How can a small protein grip a helical surface where oily methionine, leucine and isoleucine side chains lie among charged and polar ones? That is the problem facing a minibinder against this putative zinc-finger domain-containing protein. Every structure and binding verdict here comes from computation rather than measurement.

The target sequence is: MLIRLTCKEAHKIVSEGLDRDLGMFERTRLRLHLSVCDACTNFNGQMQTIRQAMKKMQFQDSPSADN

The starting binder, which is the first working design, is: SNLKEFFKEHKKTRELLIKAFKYIKEGKLDNLSEKEKKNLIKNFINALKNHLGFVTDEAFKEGLSIEEIKEIIKEEFGEEAGKYAIAILDSLYN

What happens when N39S+N46Q+E58N alters the binder's third helix? Predicted affinity stays about the same, so the working design stands. Position 39 still only grazes target Thr49, and position 46 still meets target Gln46. Asn58 gives up a salt bridge to target Lys8, suggesting that this charge pair is dispensable.

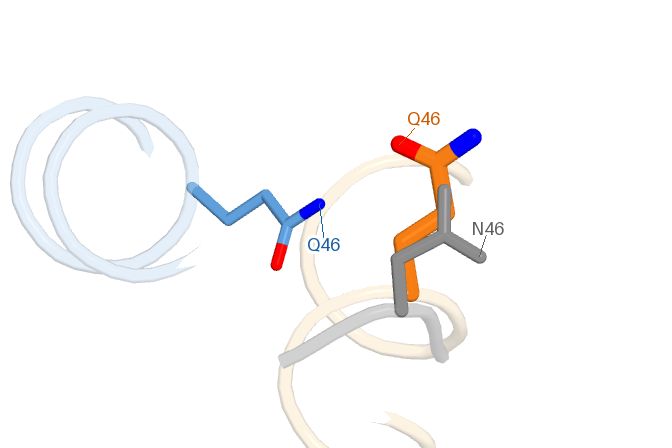
N46Q is shown beside target Gln46, with the old side chain gray, the new one orange and target residues blue. Throughout, dashed lines are the polar contacts of just the one model drawn; the discussion ignores those that don't recur across predictions.

What about E9Y, in the loop before the binder's second helix? The swap is predicted to be harmless but is not kept. Tyrosine rests against target Lys12 as glutamate did, so the aromatic ring finds no new partner.

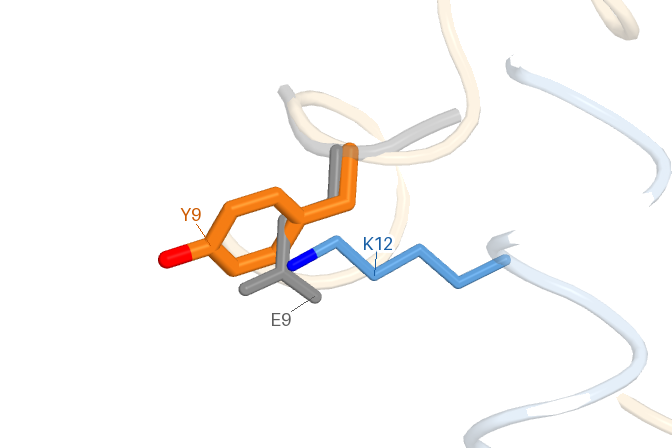
E9Y is shown with target Lys12.

How does K19R+N31T+E58P fare? Predicted affinity is far lower, and the mutant is dropped. The original residues touch target Met54, Gln60 and Lys8 respectively, but the mutant cannot be placed reliably. Proline lacks a backbone hydrogen-bond donor and may disrupt the third helix, though the other swaps could contribute.

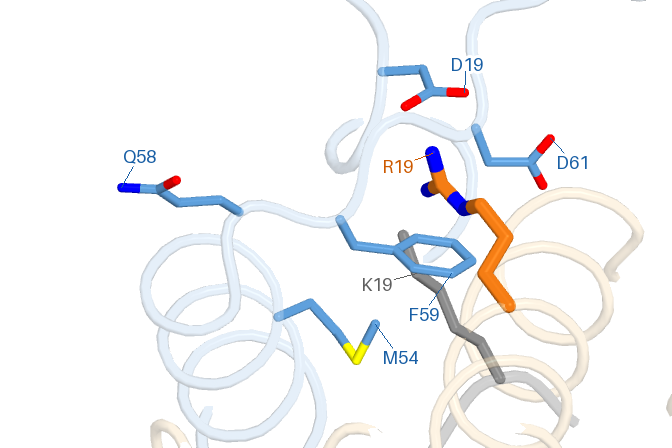
K19R is shown with target Asp19, Met54, Gln58, Phe59 and Asp61.

What does K12N+Y23N+F44V do across the second and third helices? The modelled interface holds level, and nothing is adopted. Binder Asn12 trades a salt bridge with target Asp19 for a hydrogen bond to the backbone of target Ser15. Asn23 largely withdraws from target Met54 and Met57, while Val44 engages target Ile50. Gains and losses may cancel.

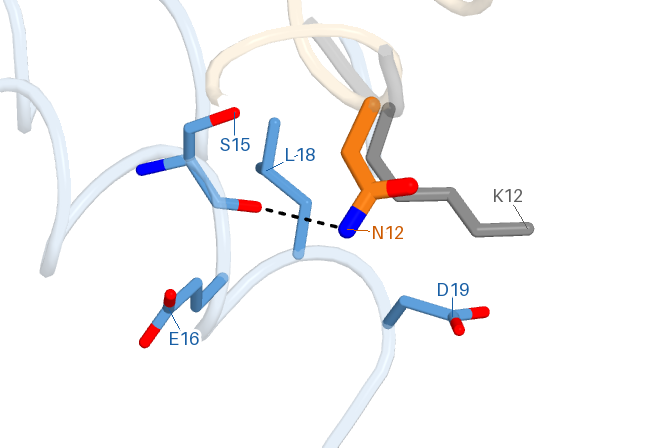
K12N is shown with target Ser15, Glu16, Leu18 and Asp19.

And N46Q on its own? It is expected to make little difference, so asparagine stays. Both amides lie against target Gln46, and the extra length appears to add nothing.

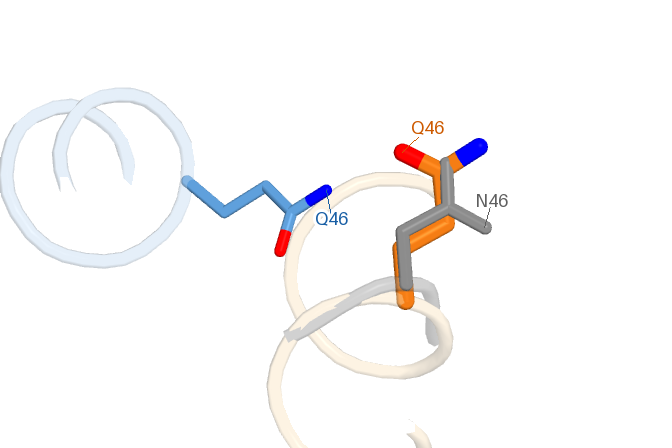
N46Q is shown next to target Gln46.

Where does L40K+N43L+E58K, all in the third helix, lead? The modelled interface deteriorates sharply, and the mutant is discarded. No dependable pose emerges, so any explanation rests on the old contacts. Binder Leu40 sits against target Ile50, Ala53 and Met54, an oily setting ill suited to lysine. Position 43 loses its amide beside target Gln46 and Thr49, and Lys58 might repel target Lys8.

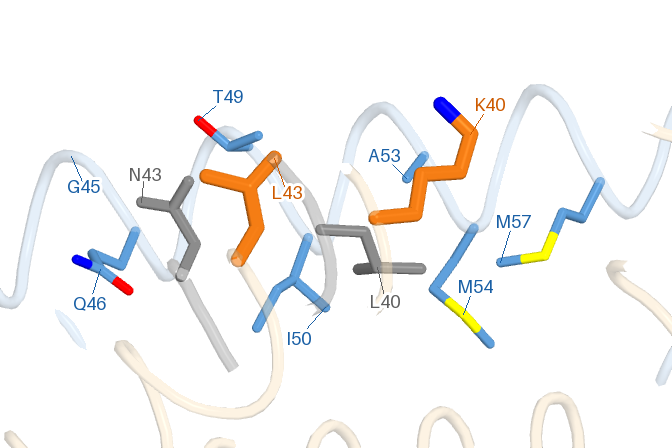
L40K and N43L are shown with target Gln46, Thr49, Ile50, Ala53 and Met54, among others.

What follows from E9N+Y23L+N46Q? Predicted affinity hardly moves, and the working design remains. Positions 9 and 46 keep their partners. Binder Leu23 holds target Met54 but loses tyrosine's contact with target Met57 and its hydrogen bond to target Asp61, so tyrosine seems replaceable.

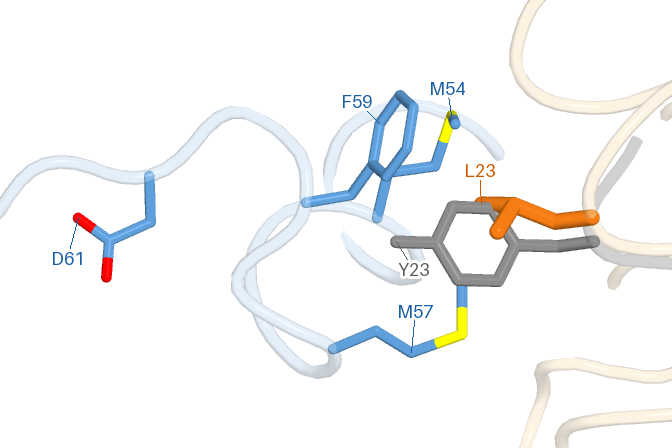
Y23L is shown with target Met54, Met57, Phe59 and Asp61.

What is the effect of K12H, in the second helix? It is expected to help, and this mutant becomes the working design. Histidine gives up the salt bridge to target Asp19, yet still touches that residue and target Leu18 while adding target Ser15. A compact polar ring may fit this spot better than a flexible, charged chain.

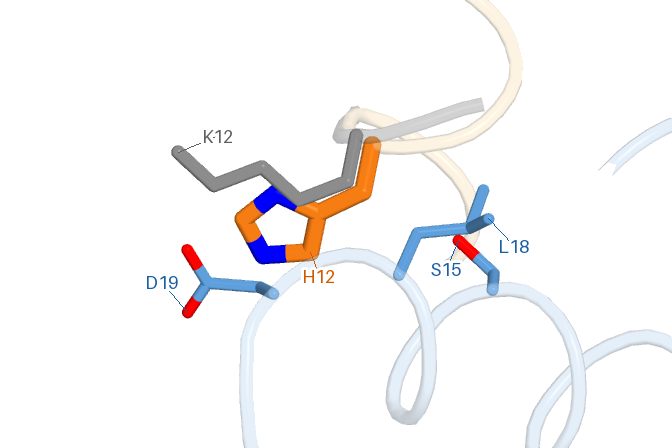
K12H is shown with target Ser15, Leu18 and Asp19.

How does H12K+L17F+L40I compare? The combination is predicted to be harmful, so histidine stays. Binder Lys12 regains its salt bridge but loses target Ser15, and Phe17 meets target Met47 just as leucine did. Ile40 keeps target Ala53 but loses target Ile50 and Met54. Undoing the histidine swap and thinning the oily contact probably both matter.

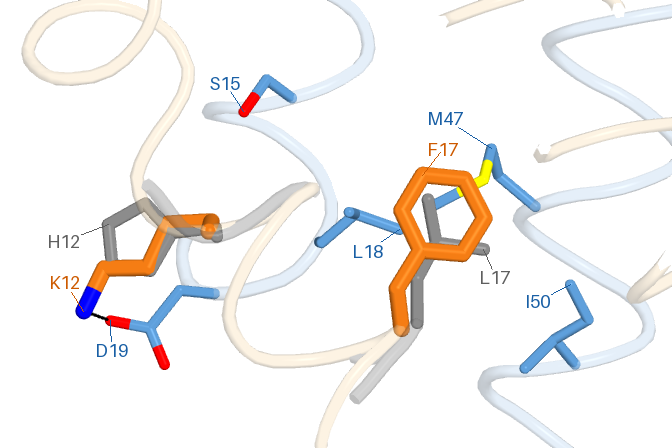
H12K and L17F are shown with target Ser15, Leu18, Asp19, Met47 and Ile50.

What comes of L16H+A20E+Y23E along the second helix? It is expected to hurt badly and is rejected. Binder Leu16 nestles among target Leu18, Met47, Ile50, Arg51 and Met54, whereas His16 keeps only Leu18 of these and hydrogen-bonds to target Asp19. Both new glutamates touch target Met54, and Glu20 also meets target Ile50. Replacing nonpolar contact with charges that are costly to strip of water likely explains the drop.

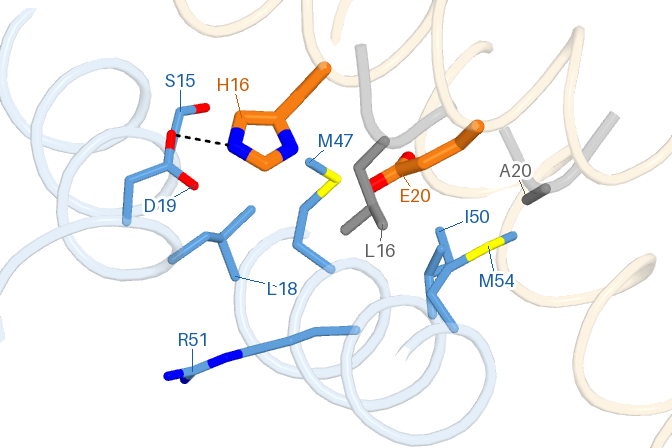
L16H and A20E are shown with target Leu18, Asp19, Met47, Ile50, Arg51 and Met54, among others.

How about E9Q+H10Y+L16I? Predicted affinity is essentially unchanged, and the swaps are left behind. In the binder's loop, Gln9 remains peripheral and Tyr10 keeps histidine's contacts with target His11 and Lys12. Ile16 loses target Met54 but retains leucine's other partners, apparently preserving enough hydrophobic contact.

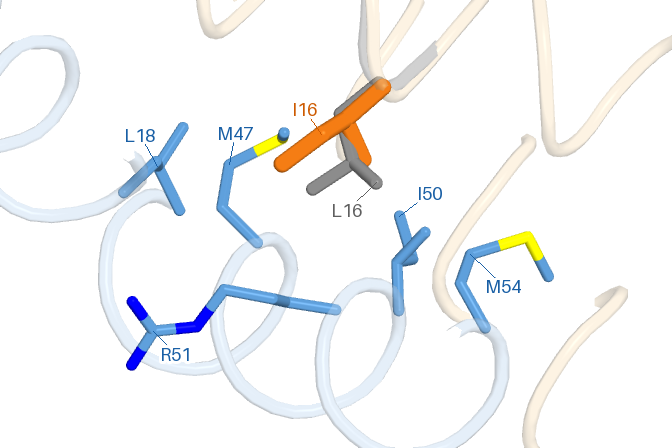
L16I is shown with target Leu18, Met47, Ile50, Arg51 and Met54.

What does L16S+L29V+E36R bring? The modelled interface deteriorates, so the working design is retained. Small, polar Ser16 only brushes leucine's hydrophobic partners, while Val29, in a loop, still reaches target Met57. In the third helix, Arg36 replaces a salt bridge to target Lys56 with a like-charge encounter. Lost packing and repulsion are both plausible causes.

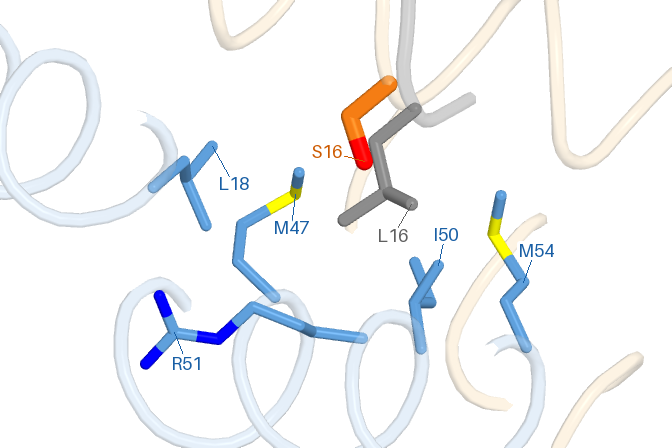
L16S is shown with target Leu18, Met47, Ile50, Arg51 and Met54.

What is the result of L16D+N31P+F54N? Predicted affinity falls steeply, and the mutant is set aside. The binder takes a different pose, with Asp16 against target Cys40 and Pro31 against target Met54. Asn54 has no stable partner, whereas phenylalanine lay against target Cys7, Lys8 and His11. Removing hydrophobic anchors from both contacting helices may undo the original arrangement.

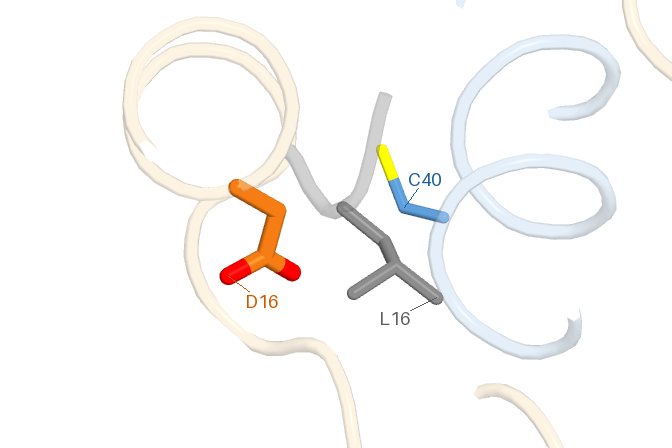
L16D is shown near target Cys40, with the old binder overlaid on the new pose.

How does the interface respond to E9D+E15K+N31K? These swaps are predicted to be helpful and enter the working design. Loop residue Lys31 turns a glancing contact into firmer ones with target Met57 and Gln60, plus a salt bridge to target Asp61. Binder Asp9 settles against target Lys12, while position 15 still lacks a steady partner. Better charge matching may contribute, but no swap is tested alone.

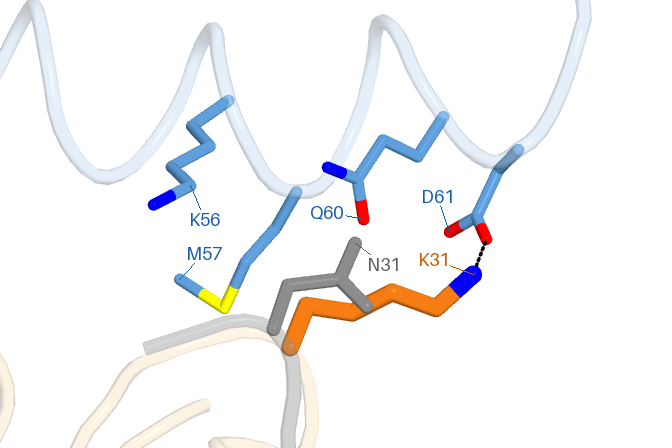
N31K is shown with target Lys56, Met57, Gln60 and Asp61.

What does A47G+H51M+I72M do in the third and fourth helices? The modelled interface improves, and all three swaps carry forward. Binder Met51 lies against target Phe43, which histidine only skimmed, and flexible, nonpolar methionine suits an aromatic neighbor. Gly47 loses a backbone hydrogen bond to target Gln46, and Met72 makes no lasting target contact. Binder Asp9 also gains a salt bridge to target Lys8. Met51 is a plausible but unisolated contributor.

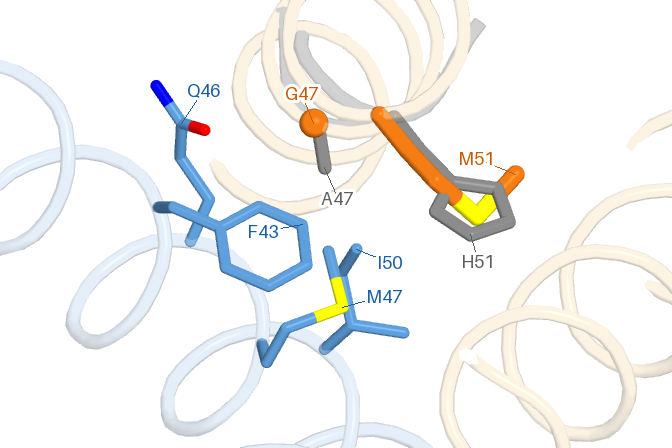
A47G and H51M are shown with target Phe43, Gln46, Met47 and Ile50.

What happens with N2H+K19L+V55I? Predicted affinity is about level, and the working design stays. Binder positions 2 and 55 have no consistent target contact before or after. Leu19 touches target Met54 as lysine did, perhaps because lysine's hydrocarbon stem already serves that purpose.

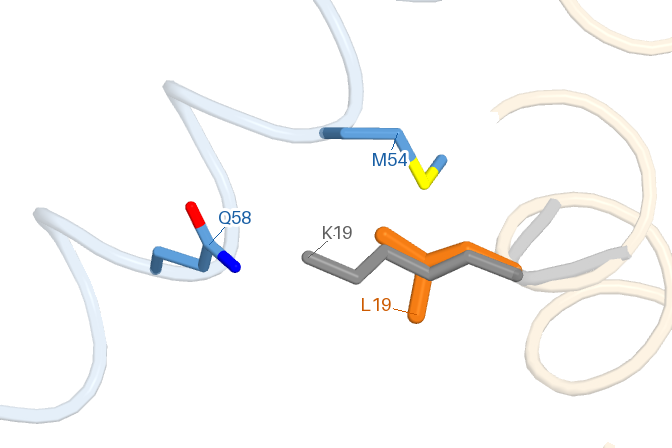
K19L is shown with target Met54 and Gln58.

The best design overall carries E9D+K12H+E15K+N31K+A47G+H51M+I72M. Its predicted affinity is far higher than the starting binder's, and its interface is modelled with confidence.

Its sequence is: SNLKEFFKDHKHTRKLLIKAFKYIKEGKLDKLSEKEKKNLIKNFINGLKNMLGFVTDEAFKEGLSIEEIKEMIKEEFGEEAGKYAIAILDSLYN

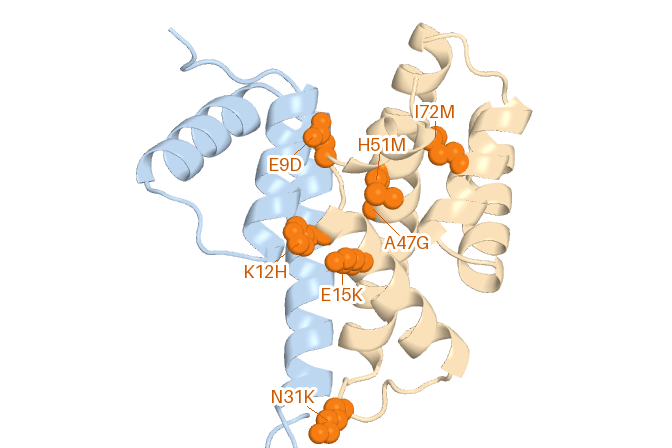
The final complex shows the target in pale blue and the binder in pale orange, with side chains changed from the start as orange spheres.

So what does this target want? The predictions favor leucine or isoleucine at binder position 16 and leucine at 40, covering the oily patch around target Met47, Ile50 and Met54. They favor keeping binder Phe54 beside target His11, and binder Glu36 opposite target Lys56. Histidine at binder position 12, against target Ser15, Leu18 and Asp19, is the only gain traced to a single swap. Binder Asp9, Lys31 and Met51 are favored as parts of combinations, while positions 9, 19 and 46 accept some variety. Judging from mutants with several swaps, the features to avoid are polar or charged side chains at 16 and 40, acids against target Met54, positive charges facing target lysines, and proline in the third helix.